The target, the pyrroloquinoline quinone biosynthesis peptide chaperone PqqD from Hyphomicrobiales: MTPLSASDILVRPTWARLKHCEIRGQWVLLVPEQVLYPCPTTVEVLERLAAPTRYGAVIDALADEYDAPVDVIEADLSPLVMGLVEQGYVRRVDA

The starting binder, a 122-residue nanobody: EVQLVESGGGLVQPGGSLTLSCAASGFTLSSRAMAWYRQAPGKKRELVAGISSFGMTKYADSVKGRFTISRDNAKNSVYLQMNSLRAEDTAVYYCAASRSKRLSGKEDDYYWGQGTLVTVSS

Co-folded model of the target and the binder:
């Protein structure tokens, strides 16, 4: 797998549906034949990838919202996002 | 009617602990960012802790490691656990519910509770 670059364009496929379950009060990811319960950081990323989005923009948005250094956010996100790409829940899109 | 009701405030000695609670009626908290703010006499209201609808948290530097924000969406409530309290933590503490799933720096983006007084004194 090629390492992530801030210039990579990422998207969550339309078949991976991020939903807020009002009855249970939690965010879930609905995929074929499964209901997944992603951690808060994963939900933050998935919510921002409903449309093709530059990876660096996701990092910048989280750094700003949570008052954290960009390099700390990137270090936390890179293994998480690479895992989502490997599982097929996030896709790299050619520019 | 939309209401946020804080409870759990009181007088406590330095080094002590308190748990503040905030219960909502008339609306659901689960899809909203929630925050605790505080205001000491003569000072501006300041953010103490926030939690997004997604569960991500942030804290003022002055309370990191001592305070913990949490939410219980089944009880339509948010909590602030305050440990190792200091005199400078004395303030009226306000529960705030965002109009959105994300935290905001604008006071007009929140519904506000009436506040609960915390006094830290010997």
């Amino acid at each position: 797998m090629t390492p992530l670059s801030a210039s990579d364009i990422l998207v969550r496929p339309t078949w991976a549906r991020l939903k807020h379950c009002e009855i249970r009060g939690q965010w879930v990811l609905l995929v074929p034949e499964q209901v997944l319960y992603p951690c808060p950081t994963t939900v933050e990323v998935l919510e921002r990838l409903a449309a093709p989005t530059r990876y660096g923009a996701v990092i910048d948005a989280l750094a700003d919202e949570y008052d954290a250094p960009v390099d700390v956010i990137e270090a936390d996100l890179s293994p998480l996002v690479m895992g989502l790409v490997e599982q097929g829940y996030v896709r790299r899109v050619d520019a | 009617e939309v209401q946020l009701v804080e409870s759990g405030g009181g007088l406590v000695q330095p080094g002590g602990s308190l748990t503040l609670s905030c219960a909502a009626s008339g609306f659901t908290l689960s899809s909203r960012a929630m925050a605790w703010y505080r205001q000491a006499p003569g000072k501006k209201r300041e953010l103490v802790a926030g939690i997004s609808s997604f569960g991500m948290t942030k804290y003022a530097d002055s309370v990191k490691g001592r305070f913990t924000i949490s939410r219980d969406n089944a009880k339509n409530s948010v909590y602030l656990q305050m440990n190792s309290l200091r005199a400078e933590d004395t303030a009226v503490y306000y529960c705030a519910a965002s109009r959105s799933k994300r935290l905001s720096g604008k006071e007009d983006d929140y519904y506000w509770g009436q506040g609960t007084l915390v006094t830290v004194s010997s």

The site had three parts. Target residues His20 to Trp27, a stretch of strand and loop, met the binder's Ser30, Ser53 and Asn73. The target helix from Pro40 to Arg48, flanked by Trp27 and Tyr66, received Phe54 and Met56 of CDR2. An acidic target patch, Asp64, Glu65 and Asp67, lay by the binder's Lys58 and Arg102. Numbering is sequential along each chain, with no antibody scheme. All structures and binding outcomes here were computed, and none came from an assay.

## Round 1: G105R and K106D

The variant with G105R and K106D, both in CDR3, was predicted to bind more strongly than the start and became the running best. Gly105 had no lasting contact, whereas Arg105 formed salt bridges with target Asp64 and Asp67 and hydrogen-bonded to the Asp64 backbone. Position 106 stayed unengaged, so a positive charge reaching the acidic patch was the likelier cause, though neither mutation was tested alone.

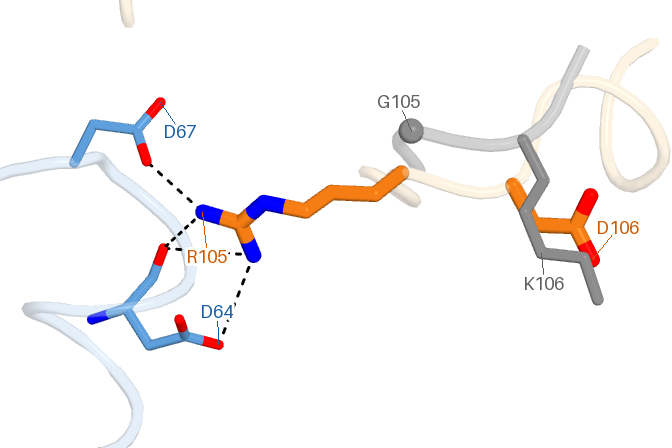
G105R and K106D with target Asp64 and Asp67, showing old side chains in gray, new ones in orange and target residues in blue. Here and below, any dashes link polar atoms that lie close in one sampled model; a bond that most other predictions lack is treated as absent in the text.

## Round 2: R102E and R105S

As a variant of the running best, R102E with R105S was a far weaker predicted binder and was dropped. In CDR3, Arg102 had formed salt bridges with target Glu44, Glu47 and Glu65. The variant could not be placed reliably, but reversing one positive charge and removing another probably suited this acidic surface poorly.

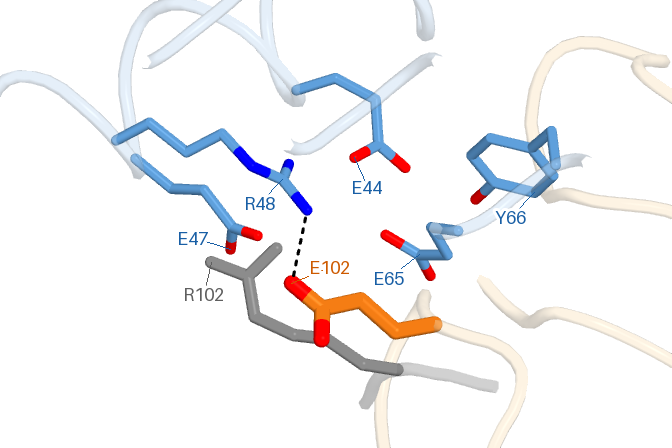
R102E with target Glu44, Glu47, Arg48 and Glu65.

## Round 3: F54Y and M56L

F54Y and M56L together left predicted affinity lower, and the pair was not kept. In CDR2, Phe54 had rested against target Trp27, Val43, Glu44 and Glu47, and Met56 against Pro40, Thr41, Glu44 and Tyr66. With both packing residues changed and no dependable structure, this round could not separate their effects.

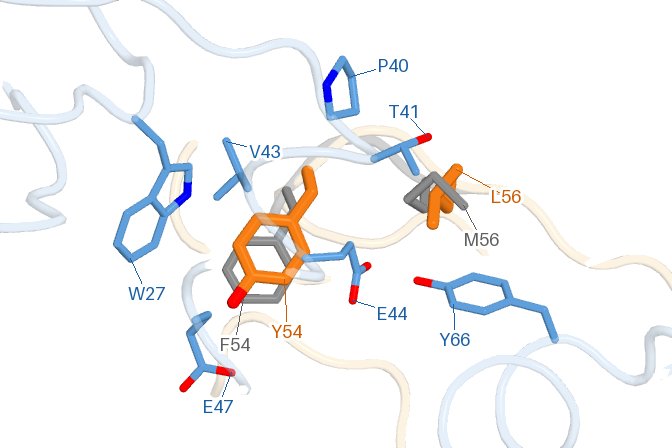
F54Y and M56L with target Trp27, Pro40, Glu44 and Tyr66.

## Round 4: S53A and E107L

The S53A and E107L variant was modelled as binding more strongly and became the running best. Ala53 in CDR2 kept the backbone hydrogen bond to target Trp27 but lost the side-chain one. Position 107 in CDR3 had no stable contact before or after. Elsewhere, binder Ser30 and Asn73 rearranged around target His20, and binder Lys101 lost its salt bridge to target Glu47. These contacts did not explain the gain.

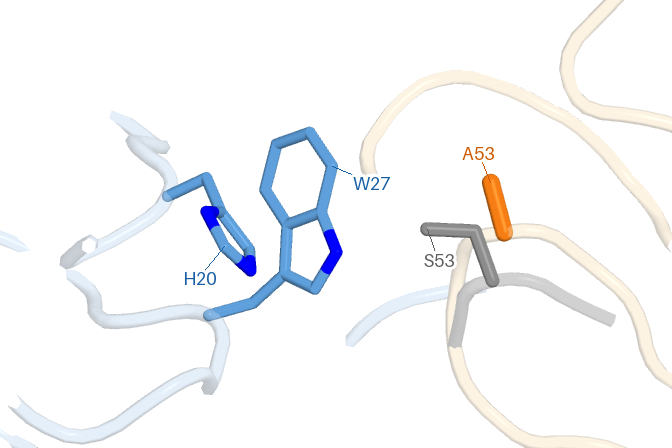
S53A with target His20 and Trp27.

## Round 5: L29V and F54Y

L29V with F54Y gave a stronger predicted binder, and both were carried forward. Position 29 in CDR1 made no persistent contact either way. Tyr54 kept the partners of phenylalanine, while binder Ser30 gained a hydrogen bond to target His20 and contact with Gly25. Either mutation could have helped, but tyrosine was evidently tolerated, casting suspicion on M56L in round 3.

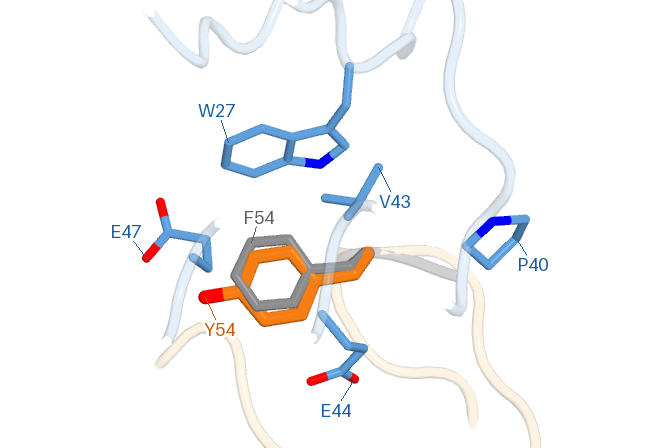
F54Y with target Trp27, Val43, Glu44 and Glu47.

## Round 6: S30N and K101Y

S30N and K101Y left computed affinity far lower and were discarded. Ser30 in CDR1 had held target His20 through backbone and side-chain hydrogen bonds, and Lys101 in CDR3 had leaned on target Trp27. Either bulkier replacement might have fitted badly, but no trustworthy complex emerged to show which.

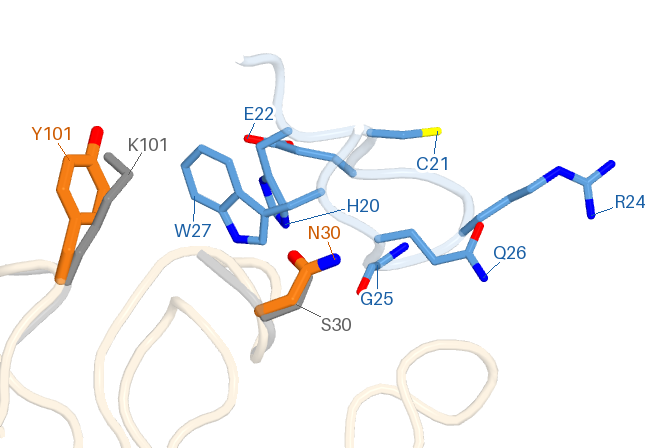
S30N and K101Y laid onto the earlier design's pose, with target His20, Gly25 and Trp27.

## Round 7: S30N and R105N

The variant carrying S30N and R105N was predicted to bind far less strongly, so the running best stood. Binder Asn30 still hydrogen-bonded to target His20, but lost the backbone bond and the Gly25 contact. Binder Asn105, short and neutral, only grazed target Asp64 and Asp67. The lost salt bridges probably mattered, though both positions gave something up.

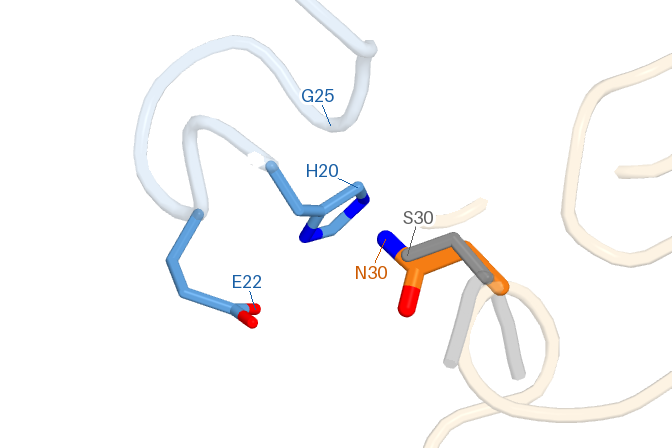
S30N with target His20, Glu22 and Gly25.

## Round 8: Y54R

Y54R alone made a far weaker predicted binder and was rejected. Arginine might look attractive beside target Glu44 and Glu47, yet the variant had no convincing placement. The spot probably needed an aromatic ring against target Trp27 and Val43 more than a complementary charge.

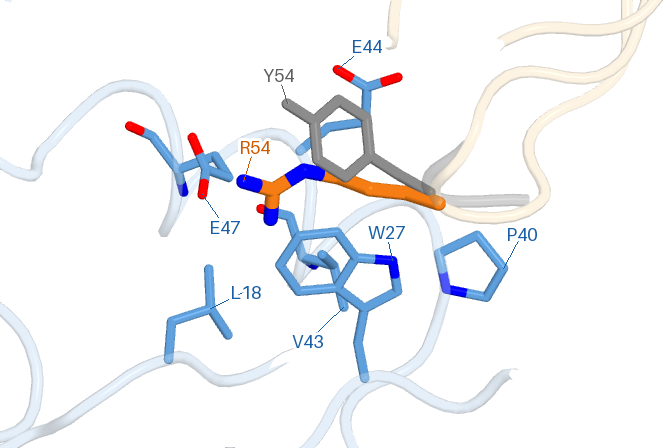
Y54R laid onto the earlier design's pose, with target Trp27, Val43, Glu44 and Glu47.

## Round 9: M56L and S104G

M56L and S104G left expected affinity far lower, and neither was kept. Binder Leu56 still touched target Glu44 and Tyr66 but lost Pro40 and Thr41, suggesting that branched leucine lacked methionine's reach. That agreed with round 3. However, M56L was never isolated, and Gly104, despite having no regular target contact, could have loosened CDR3.

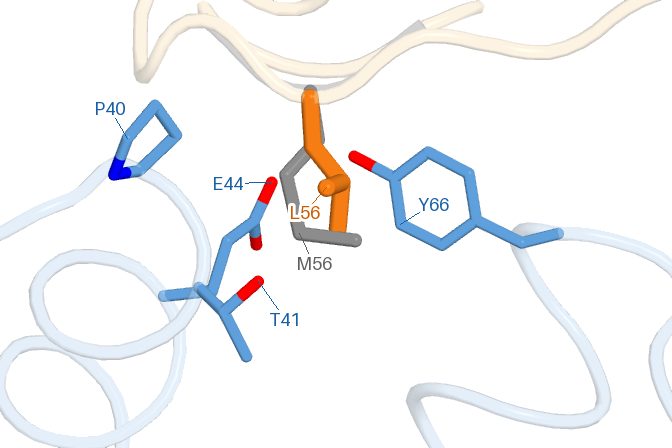
M56L with target Pro40, Thr41, Glu44 and Tyr66.

## Round 10: S30Y and S31Y

With S30Y and S31Y in CDR1, the nanobody was predicted to bind far less strongly, and the pair was dropped. Both rings lay against target His20, which Ser31 had only brushed, but Ser30's hydrogen bonds and its contact with target Gly25 disappeared. Aromatic packing appeared a poor substitute for that small polar fit.

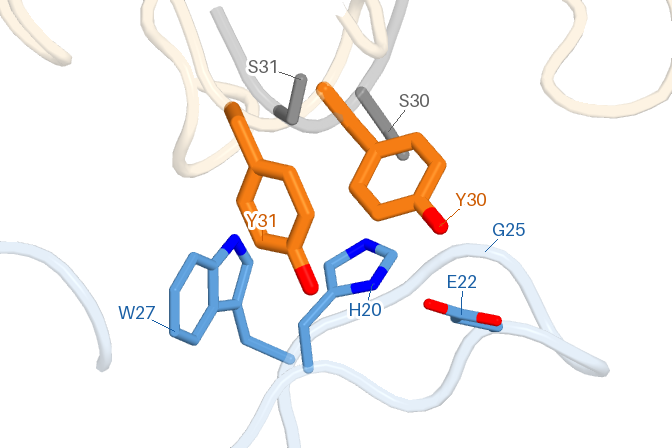
S30Y and S31Y with target His20, Glu22, Gly25 and Trp27.

## Round 11: Y54Q and R105H

Y54Q with R105H was a far weaker binder in the prediction and went no further. No reliable complex was obtained. Glutamine removed the ring beside target Trp27, and histidine, shorter than arginine and mostly neutral, was unlikely to preserve the salt bridges to target Asp64 and Asp67.

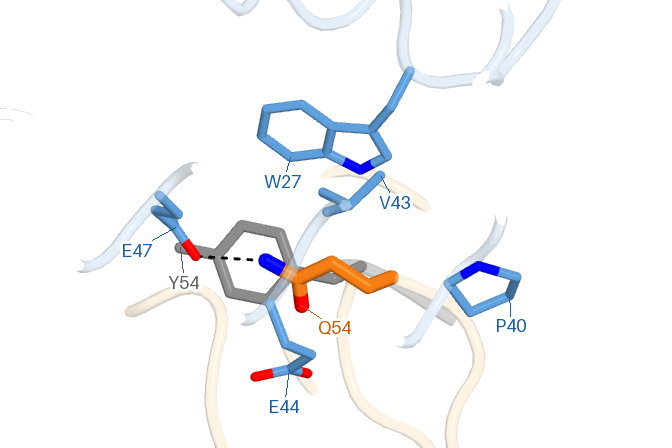
Y54Q with target Trp27, Val43, Glu44 and Glu47.

## Round 12: G55R and L103D

G55R and L103D left modelled affinity far lower and were set aside. Gly55 in CDR2 had skimmed target Pro40, and Leu103 in CDR3 had made a backbone hydrogen bond to target Glu65. The variant's placement was uncertain, but arginine may have crowded CDR2, and the acidic patch may have repelled aspartate.

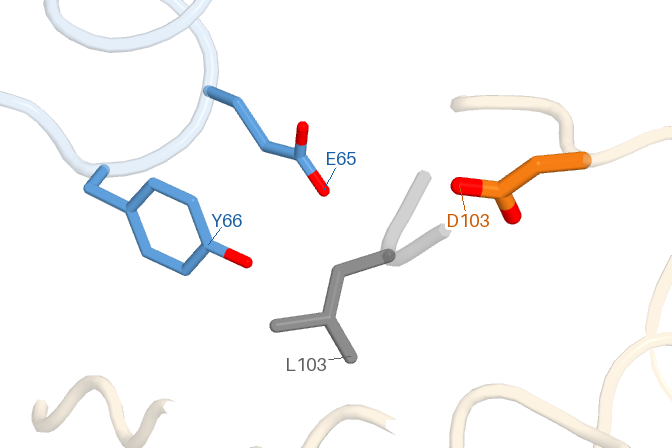
L103D laid onto the earlier design's pose, with target Glu65 and Tyr66.

## Round 13: Y54V and R102N

The Y54V and R102N variant was computed to bind far less strongly and was not retained. It found no well-defined position on the target. Valine was plausibly too small to cover target Trp27 and the helix, while asparagine removed a long, positive side chain from beside target Glu65.

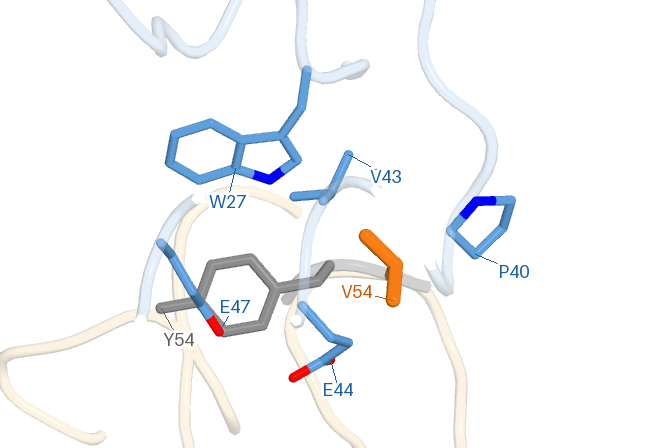
Y54V with target Trp27, Val43, Glu44 and Glu47.

## Round 14: K101R and R102S

K101R with R102S made a far weaker predicted binder, leaving the running best unchanged. Binder Lys101 had contacted target Trp27, and binder Arg102 target Glu65. Without a credible structure the cause stayed open, but an arginine next door apparently could not stand in for Arg102.

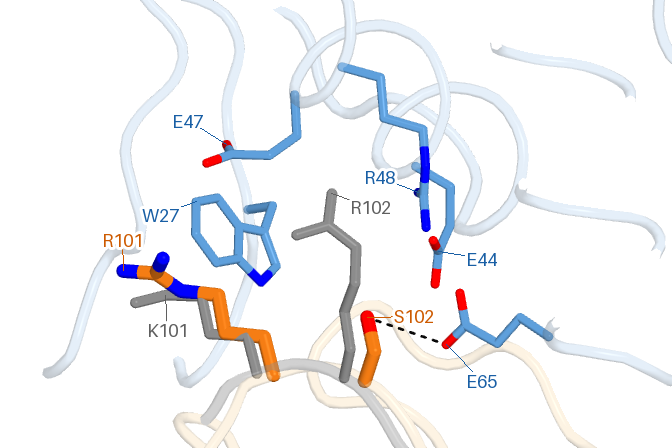
K101R and R102S with target Trp27, Glu47, Arg48 and Glu65.

## Round 15: S30G

S30G left predicted affinity lower and was not adopted. Glycine kept only a faint contact with target His20, losing the hydrogen bonds and the packing against target Gly25. Since larger replacements had also fared badly, albeit in pairs, serine seemed to offer both a suitable size and a useful hydroxyl.

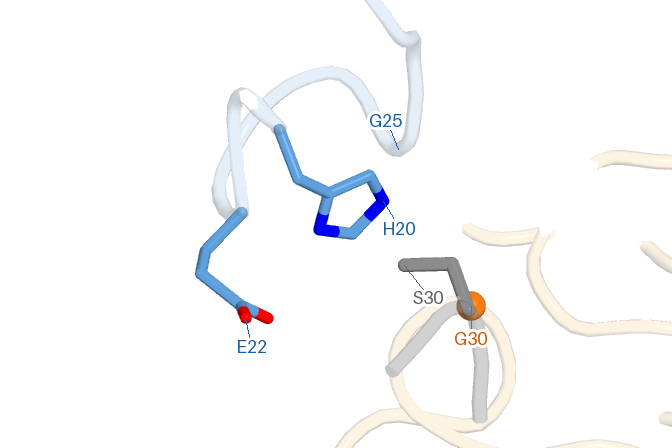
S30G with target His20, Glu22 and Gly25.

## Round 16: A53S

The A53S variant was predicted to bind more strongly and became the running best. Restoring serine brought back the side-chain hydrogen bond to target Trp27, and binder Ser30 gained one to the target's Gly25 backbone. In hindsight, the gain in round 4 probably came from E107L, despite S53A.

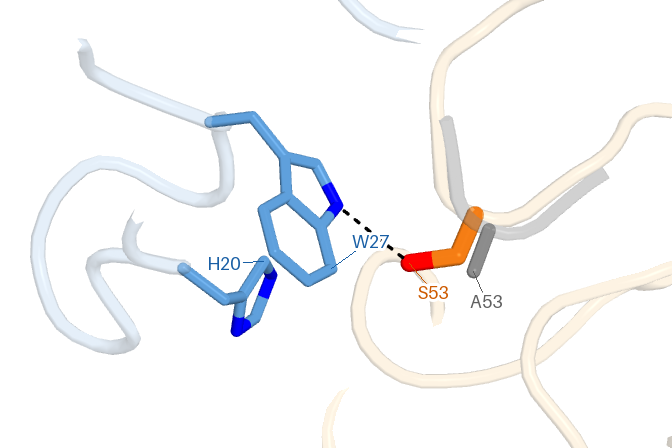
A53S with target His20 and Trp27.

## Round 17: Y54N

As a variant of the running best, Y54N was a far weaker predicted binder and was discarded. It could not be positioned with confidence. Small, polar asparagine presumably could not replace the ring's packing against target Trp27, Val43, Glu44 and Glu47, in line with every other nonaromatic residue tried here.

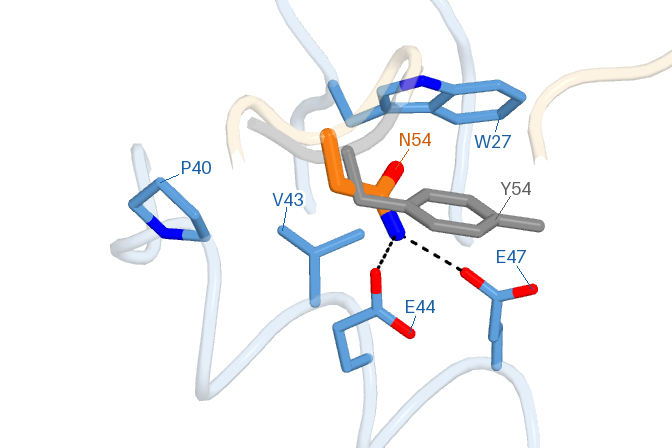
Y54N with target Trp27, Val43, Glu44 and Glu47.

The best design overall came from round 16: EVQLVESGGGLVQPGGSLTLSCAASGFTVSSRAMAWYRQAPGKKRELVAGISSYGMTKYADSVKGRFTISRDNAKNSVYLQMNSLRAEDTAVYYCAASRSKRLSRDLDDYYWGQGTLVTVSS

It carried L29V, F54Y, G105R, K106D and E107L and was predicted to bind far better than the start, with moderate confidence in the modelled interface.

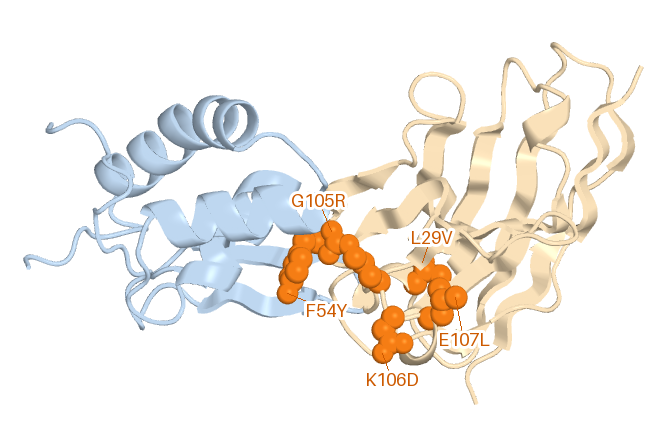
The final complex, with the target pale blue, the binder pale orange and side chains that differ from the start as orange spheres.

Against this target, the predictions favored an aromatic residue at binder position 54, covering target Trp27 and the helix, with a long, flexible methionine at 56 beside it. They favored small hydroxyl side chains at binder positions 30 and 53, hydrogen-bonding to target His20 and Trp27. The acidic surface was best met by long, positive binder residues: Arg102, Arg105 and the never-varied Lys58. Single mutations supported the preferences at 30, 53 and 54, while those at 56, 102 and 105 rested on pairs. Binder Val29, Asp106 and Leu107 came with improvements but had no lasting target contact.

The changes to avoid, by these predictions, were losing the ring at 54, even for a complementary charge, shortening Met56, enlarging or removing the Ser30 side chain, and putting neutral or acidic residues in place of the arginines at 102 and 105.